Interviewer: The target is an HPt domain-containing protein, with this sequence: MKDMVDELPGLAKVRTRFLEMLVDRQALIAEHALSAWEGETLQDINGNLEAAKAILHQIAGTAGSLGFSDLGVAARSCESEVIAHLEGPDADLAICPGEIIYHMDLFVKQCEETLNTLA

The starting binder is a nanobody, numbered sequentially along its chain: QVQLVETGGGLVQPGGSLRLSCAASGFTVDDHWIGWARQVPGKGLEWVSRIMISGFMSYQDSVKGRFTISRDNAKSTVYLQMNSLKPEDTAVYYCAKSDGFGIGASELWGQGTQVTVSS

Co-folded model of the target and the binder:
Amino acid sequence: MKDMVDELPGLAKVRTRFLEMLVDRQALIAEHALSAWEGETLQDINGNLEAAKAILHQIAGTAGSLGFSDLGVAARSCESEVIAHLEGPDADLAICPGEIIYHMDLFVKQCEETLNTLA
Amino acid sequence: QVQLVETGGGLVQPGGSLRLSCAASGFTVDDHWIGWARQVPGKGLEWVSRIMISGFMSYQDSVKGRFTISRDNAKSTVYLQMNSLKPEDTAVYYCAKSDGFGIGASELWGQGTQVTVSS
Repeated sequence: MKDMVDELPGLAKVRTRFLEMLVDRQALIAEHALSAWEGETLQDINGNLEAAKAILHQIAGTAGSLGFSDLGVAARSCESEVIAHLEGPDADLAICPGEIIYHMDLFVKQCEETLNTLA
Repeated sequence: QVQLVETGGGLVQPGGSLRLSCAASGFTVDDHWIGWARQVPGKGLEWVSRIMISGFMSYQDSVKGRFTISRDNAKSTVYLQMNSLKPEDTAVYYCAKSDGFGIGASELWGQGTQVTVSS
């Protein structure tokens, strides 16, 4: 991780807080992705996608300013895919978009790699 | 050659335990969704448990709390620890490598191992 943010004392504490929250956030994204994938009703599928989207939005909104630009871009990309599905023609069907779930799984792996690099 | 081989099946009394092993060769187990499915007599094939690329795990409701999936990447092996076995768990258990989109989307299956829970 190379970043000018590491040179500022107050920002190191904010980065640490972000990473601590990321542990829980990435786990919740994985849980929601899996629950959507296994969902049998429209509510189960779309409800879990909405919940994952909200967490992705939070990560995308903060990661870049803290020196995690690649992670922020990845979170935004996942969020955009969920939005496109929920606003698209398939949103009223009980159909889980498997490619989006796969991309969320890869995003969670990227979160783990970020955490392990700094541990 | 790409291959999955299941072992560990057998005859057990209700309430007993078994540990199934799925030895993989020809690919890296943590780069794929790997899971267990079962063929219950008189019923179709159903997913039992999966481990995702990120390491997150899912379970069919009927086995939650009783079965545990795990992965040992160094040994290229996925396990299913089955506790508190019931007669309805009697099935042929298959290990499967999947790209995450359902039973019919799996690329590779083992030959299966019989689990029999006698009443």

Designer: All structures and outcomes here are computed, so each ranking reflects a predicted interface and not a measurement.

Interviewer: What does S54→R do to the binder?

Designer: S54, in CDR2, hydrogen-bonds to target D105 through backbone and side chain, and touches target V108. The variant ranks worse than the start, which remains our baseline. It cannot be placed reliably on the target, perhaps because arginine is too long to reproduce serine's close bonds.

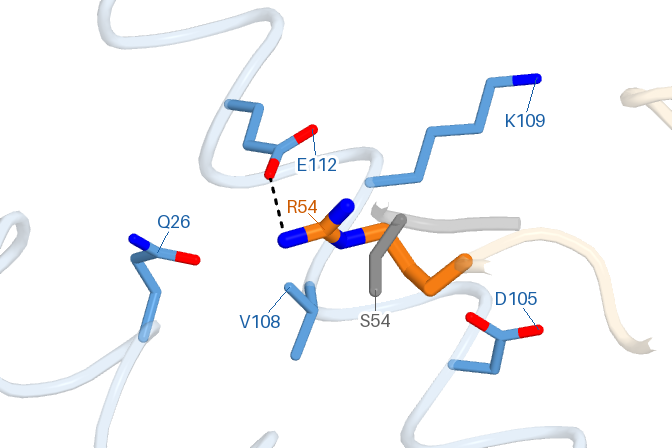
S54→R, with the old side chain gray, the new one orange, and target residues including D105, V108 and K109 blue. The close-ups each come from a single predicted structure, whose polar contacts are dashed; some don't hold up in repeat predictions, and the text doesn't count them.

Interviewer: And F56→M, in the same loop?

Designer: F56 rests against target A30, E31 and L34. This variant ranks far better and becomes the baseline. Methionine meets target A30, A33 and D105, while binder M52 gains target W37 and binder I53 gains target K109. A flexible chain may seat the loop against the helices better than a rigid ring, even though binder R50 loses its salt bridge to target E38.

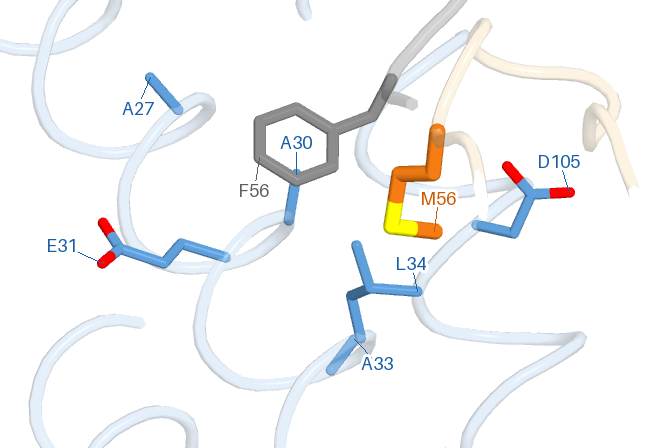
F56→M beside target A30, A33, L34 and D105.

Interviewer: How does W33→T fare in CDR1?

Designer: The tryptophan lies against target W37, I101 and Y102 and hydrogen-bonds to D105. Threonine ranks far worse, with no dependable binding arrangement predicted. With the surrounding residues as they are, probably nothing makes up for the missing ring.

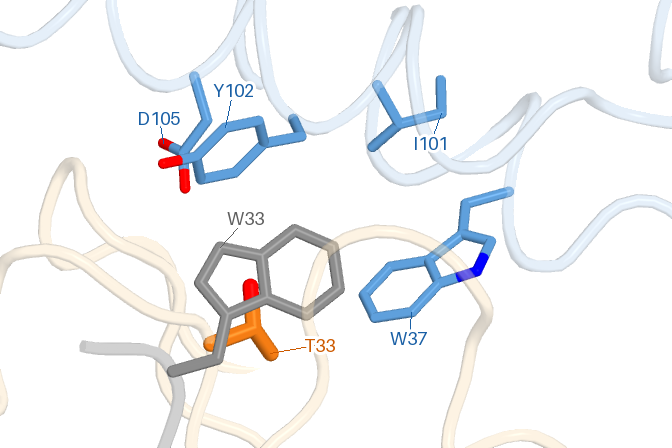
W33→T with target W37, I101, Y102 and D105.

Interviewer: What about G102→A in CDR3?

Designer: This glycine has no consistent contact with the target. Alanine ranks far worse, and the binder's placement becomes uncertain. Contacts don't explain it, though the loop may need a backbone shape that only glycine adopts easily.

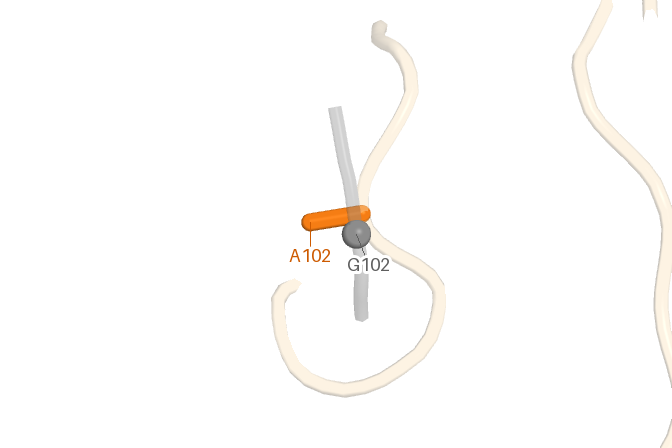
G102→A overlaid on the baseline's pose, with no target residue near enough to show.

Interviewer: Back in CDR2, what happens with I53→K?

Designer: I53 touches target Y102, L106 and K109, with a backbone hydrogen bond to D105. The variant ranks far worse and has no trustworthy pose. Lysine plausibly puts a charge on a largely nonpolar patch, next to the like charge of target K109.

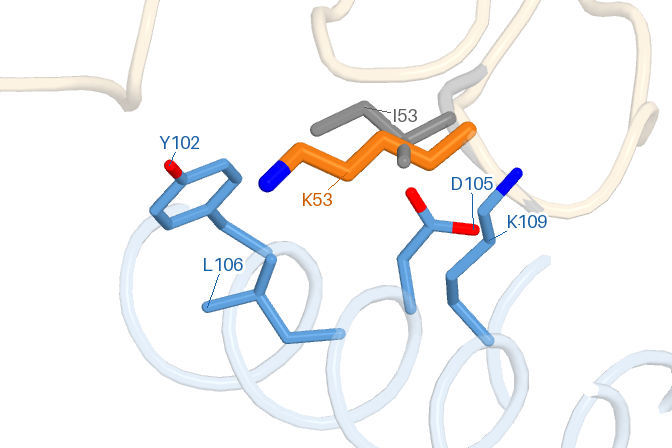
I53→K among target Y102, D105, L106 and K109.

Interviewer: And S54→G?

Designer: In this baseline, serine hydrogen-bonds to target D105 and nestles against it, V108 and K109. Glycine ranks far worse, leaving the complex unresolved. Removing the hydroxyl likely costs a bond to the aspartate, and may also loosen the loop.

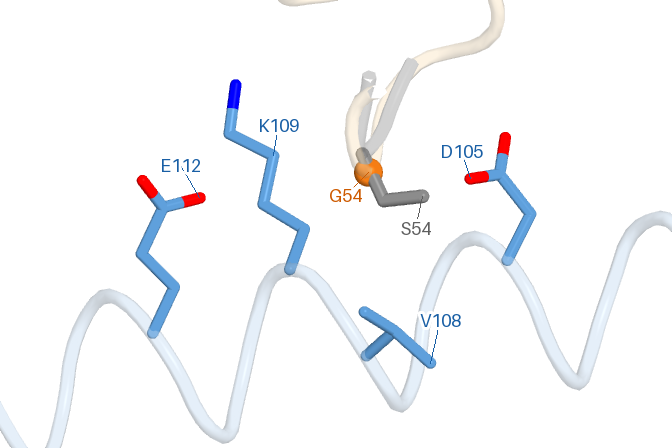
S54→G near target D105, V108 and K109.

Interviewer: What comes of R50→Q?

Designer: R50, in CDR2, now only grazes target W37. Glutamine ranks better and is carried forward. It settles against W37, while binder S58 trades its hydrogen bond to target E38 for simple contact. With the arginine's salt bridge already gone, a shorter, neutral side chain may fit more comfortably beside the ring.

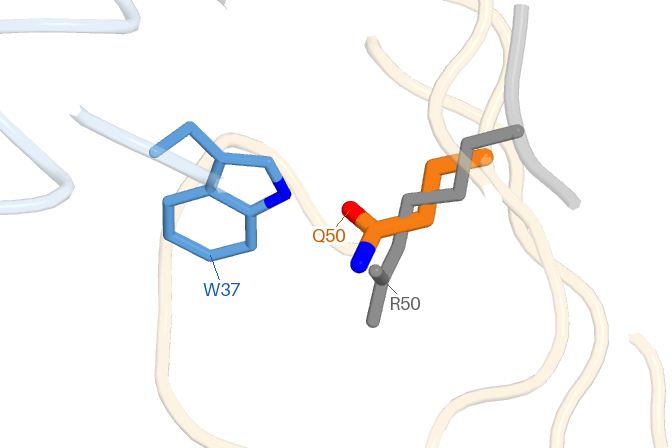
R50→Q next to target W37.

Interviewer: How about S98→F in CDR3?

Designer: S98 makes no lasting target contact. The substitution ranks worse, and phenylalanine makes none either. Binder D30 and D31 gain interactions with target K109, but binder S58, Y59 and K64 lose theirs with target E38. The added bulk may shift the binder indirectly.

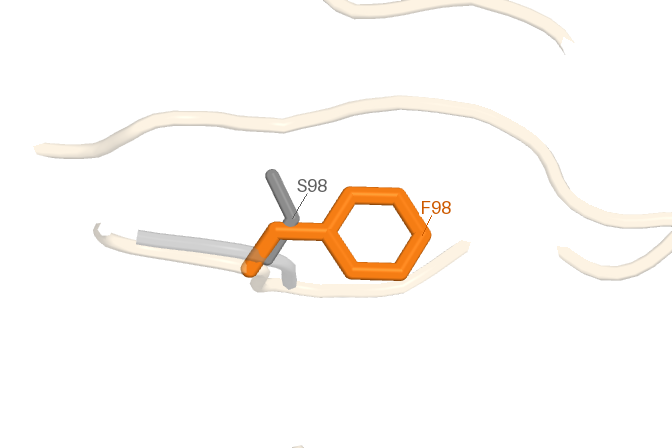
S98→F, with no target residue close enough to draw.

Interviewer: And I34→M in CDR1?

Designer: Binder I34 doesn't steadily engage the target. The ranking is essentially unchanged, so the baseline keeps isoleucine. Methionine also stays out of the interface, which probably explains the indifference, although binder W33 loses some contact with target D105.

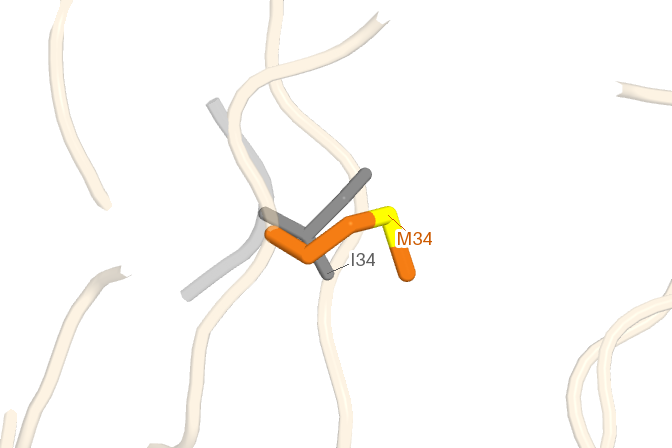
I34→M, with no target residue within drawing range.

Interviewer: What if W33→S, I53→P and S58→I come together?

Designer: W33 contacts target W37, I101, Y102 and D105. I53 touches target Y102, L106 and K109 and bonds to D105, and S58 touches target E38. The combination ranks better, and all three enter the baseline. S33 merely brushes target Y102, P53 keeps L106 and K109, and I58 meets W37. Binder framework residue W47 also reaches W37, and binder M52 gains Y102. These nonpolar contacts may replace the tryptophan's, which could explain the contrast with W33→T, but no single substitution can take the credit.

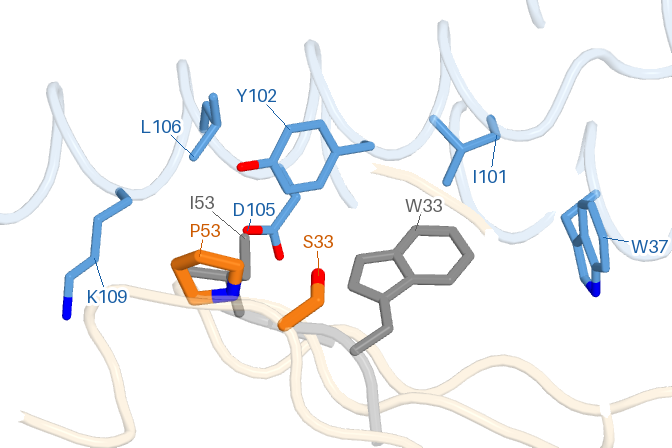
I53→P and W33→S with target W37, Y102, L106 and K109.

Interviewer: How do D30→G, I58→M and F101→R do as a set?

Designer: D30, in CDR1, has a salt bridge and a backbone hydrogen bond to target K109. I58 touches target W37. F101, in CDR3, lies against target W37 and G98, with a backbone bond to E99. The set ranks far worse. G30 keeps only the backbone bond, M58 still meets W37, and R101 retains W37 alone. Losing the acid or putting a charge in the ring's place could each hurt, but their effects aren't separated.

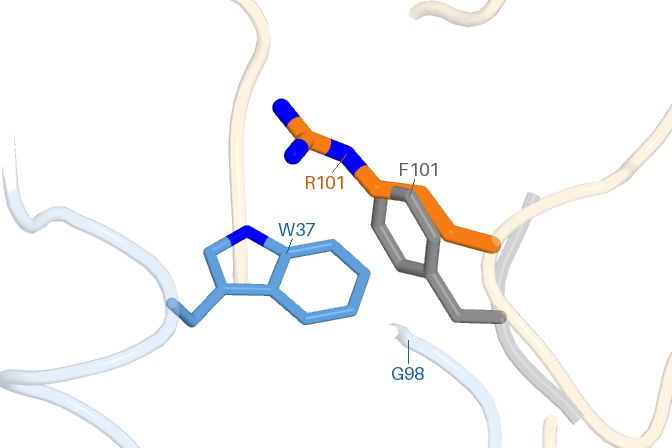
F101→R near target W37 and G98, with the old binder overlaid on the new pose.

Interviewer: What about F101→Y alone?

Designer: Phenylalanine has those same contacts with target W37, G98 and E99. Tyrosine ranks far worse. It still touches W37 and G98, but the bond to E99 disappears, as do backbone bonds from binder M56 to target D105 and binder Y59 to target W37. Accommodating the hydroxyl may pull the wider interface out of alignment.

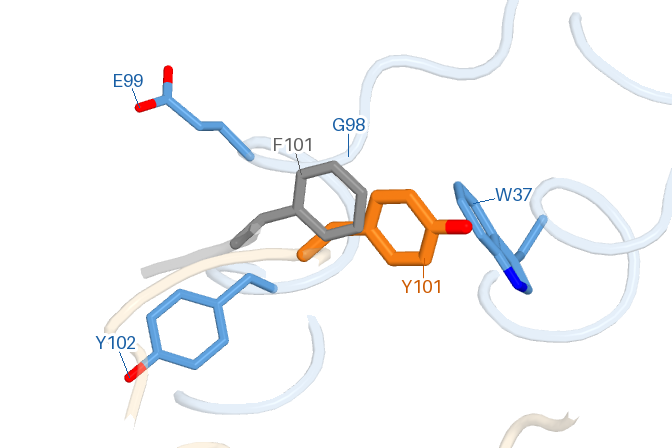
F101→Y beside target W37, G98, E99 and Y102.

Interviewer: Where does M52→R land?

Designer: M52, in CDR2, sits against target I101, Y102 and D105. Arginine ranks far worse, and no reliable complex emerges. Although D105 offers an opposite charge, the site probably favors a slim nonpolar chain.

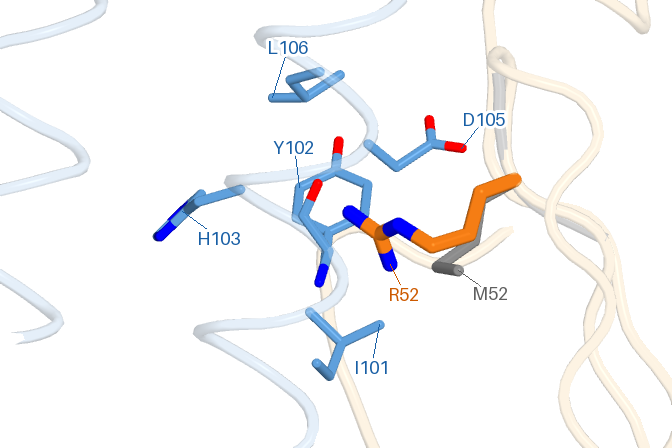
M52→R overlaid on the baseline's pose, near target I101, Y102 and D105.

Interviewer: And P53→Y with Y59→D and D99→Q?

Designer: P53 touches target L106 and K109, Y59 in CDR2 has a backbone bond to target W37, and D99 in CDR3 skims target Y102. Together the substitutions rank far worse, with no clear placement. Tyrosine might crowd proline's site, or the new aspartate might repel target E38, but the cause cannot be assigned.

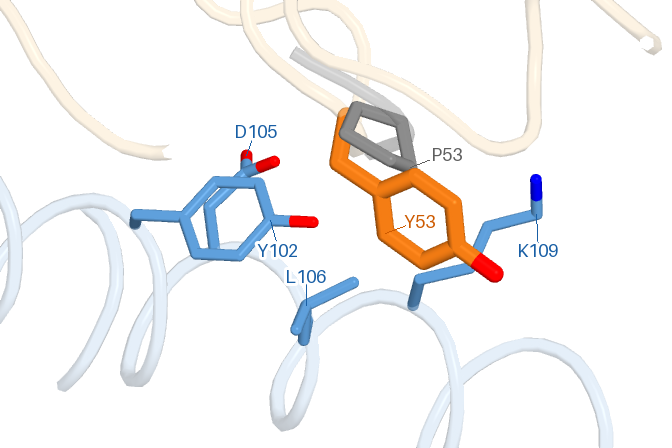
P53→Y with target Y102, D105, L106 and K109.

Interviewer: What about combining M52→F, S54→G and D99→E?

Designer: M52 contacts target I101, Y102 and D105, S54 hydrogen-bonds to D105, and D99 just reaches Y102. This variant ranks far worse. F52 keeps Y102 and D105 but misses I101, G54 retains only its backbone bond, and binder E99 gains a backbone bond to Y102. Since S54→G hurts by itself in an earlier baseline, it is a plausible contributor.

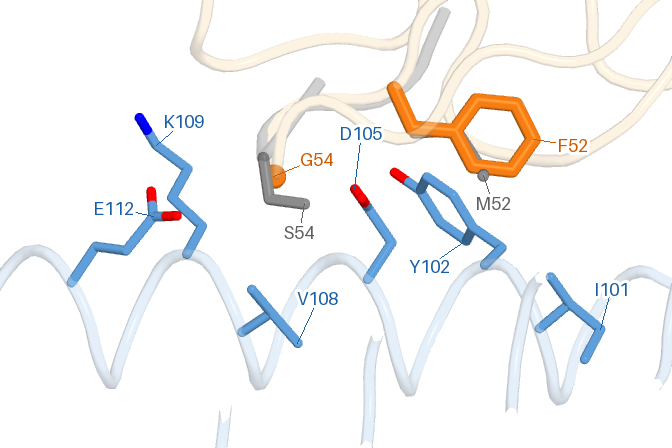
S54→G and M52→F among target I101, Y102, D105, V108 and K109.

Interviewer: And M52→W, D99→E and F101→Y?

Designer: M52 spans target I101, Y102 and D105, D99 lightly contacts Y102, and F101 engages target W37, G98 and E99. The result ranks far worse, and its pose is uncertain. F101→Y is damaging alone and could suffice, while tryptophan may also be too bulky at position 52.

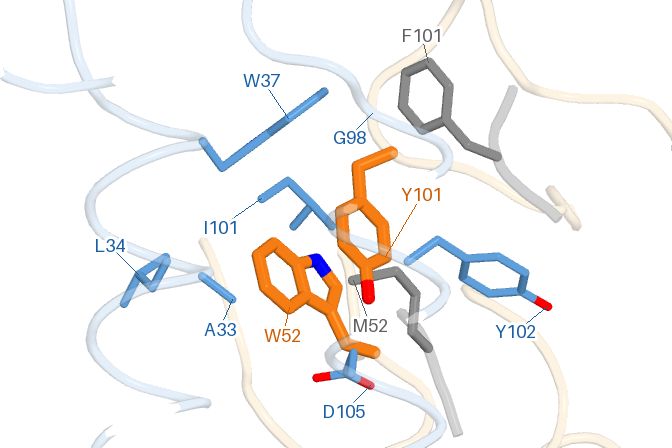
M52→W and F101→Y near target W37, G98, I101, Y102 and D105.

Interviewer: How does F101→I compare?

Designer: Again the ring starts against target W37 and G98, with the residue's backbone bond to E99. Isoleucine ranks about level, so phenylalanine stays. The new side chain keeps W37 and G98 and adds the target's own I101, while the E99 bond and some contacts elsewhere drop away. That suggests nonpolar character matters more here than a ring or that bond.

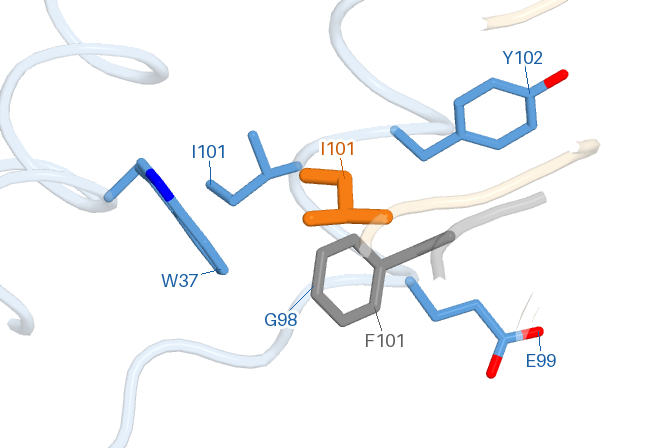
Binder F101→I beside target W37, G98 and I101.

Interviewer: And M52→N?

Designer: Methionine lies across target I101, Y102 and D105. With asparagine, the design ranks far worse and cannot be positioned with confidence. A shorter, polar side chain probably fails to cover that surface.

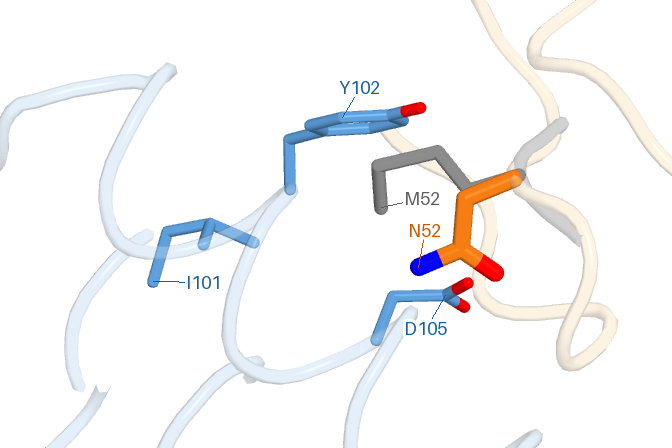
M52→N overlaid on the baseline's pose, with target I101, Y102 and D105.

Interviewer: Which design is best overall?

Designer: The one carrying W33→S, R50→Q, I53→P, F56→M and S58→I. It ranks far better than the start, and its interface is predicted with confidence.

Its sequence is: QVQLVETGGGLVQPGGSLRLSCAASGFTVDDHSIGWARQVPGKGLEWVSQIMPSGMMIYQDSVKGRFTISRDNAKSTVYLQMNSLKPEDTAVYYCAKSDGFGIGASELWGQGTQVTVSS

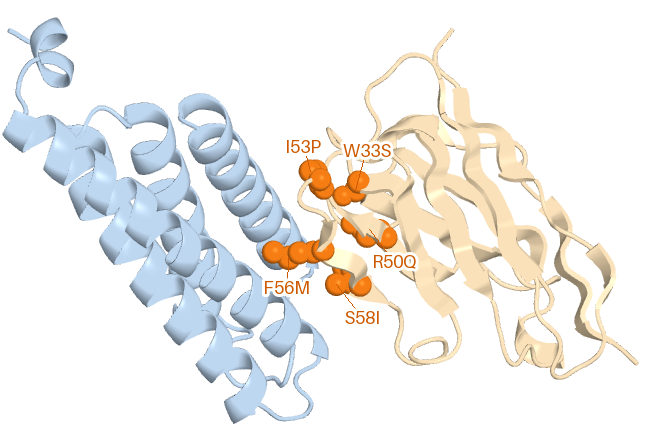
The whole final complex, with the target pale blue, the binder pale orange, and side chains that differ from the start as orange spheres.

Interviewer: So what does this target want from a binder?

Designer: The predictions favor a CDR2 fitted closely to the target's helices, with serine at 54 hydrogen-bonding to target D105. Around it they favor nonpolar side chains: methionine at 52 against target I101 and Y102, and methionine at 56 against target A30, A33 and L34. Proline at 53 covers target L106 and K109, though its support comes only in combination with S33 and I58.

Target W37 is the other hub, surrounded by binder W47, I58 and F101, with a backbone bond from Y59. Binder position 101 does about equally well with phenylalanine or isoleucine, and glutamine is preferred to arginine at 50. Binder D30 pairs with target K109, though its contribution is never isolated.

The predictions disfavor charged or polar residues at binder position 52, and possibly rings there too. They also argue against lysine at 53, arginine or glycine at 54, tyrosine at 101, and swapping W33 for threonine on its own. Even without steady target contacts, binder S98 and G102 rank above their larger replacements.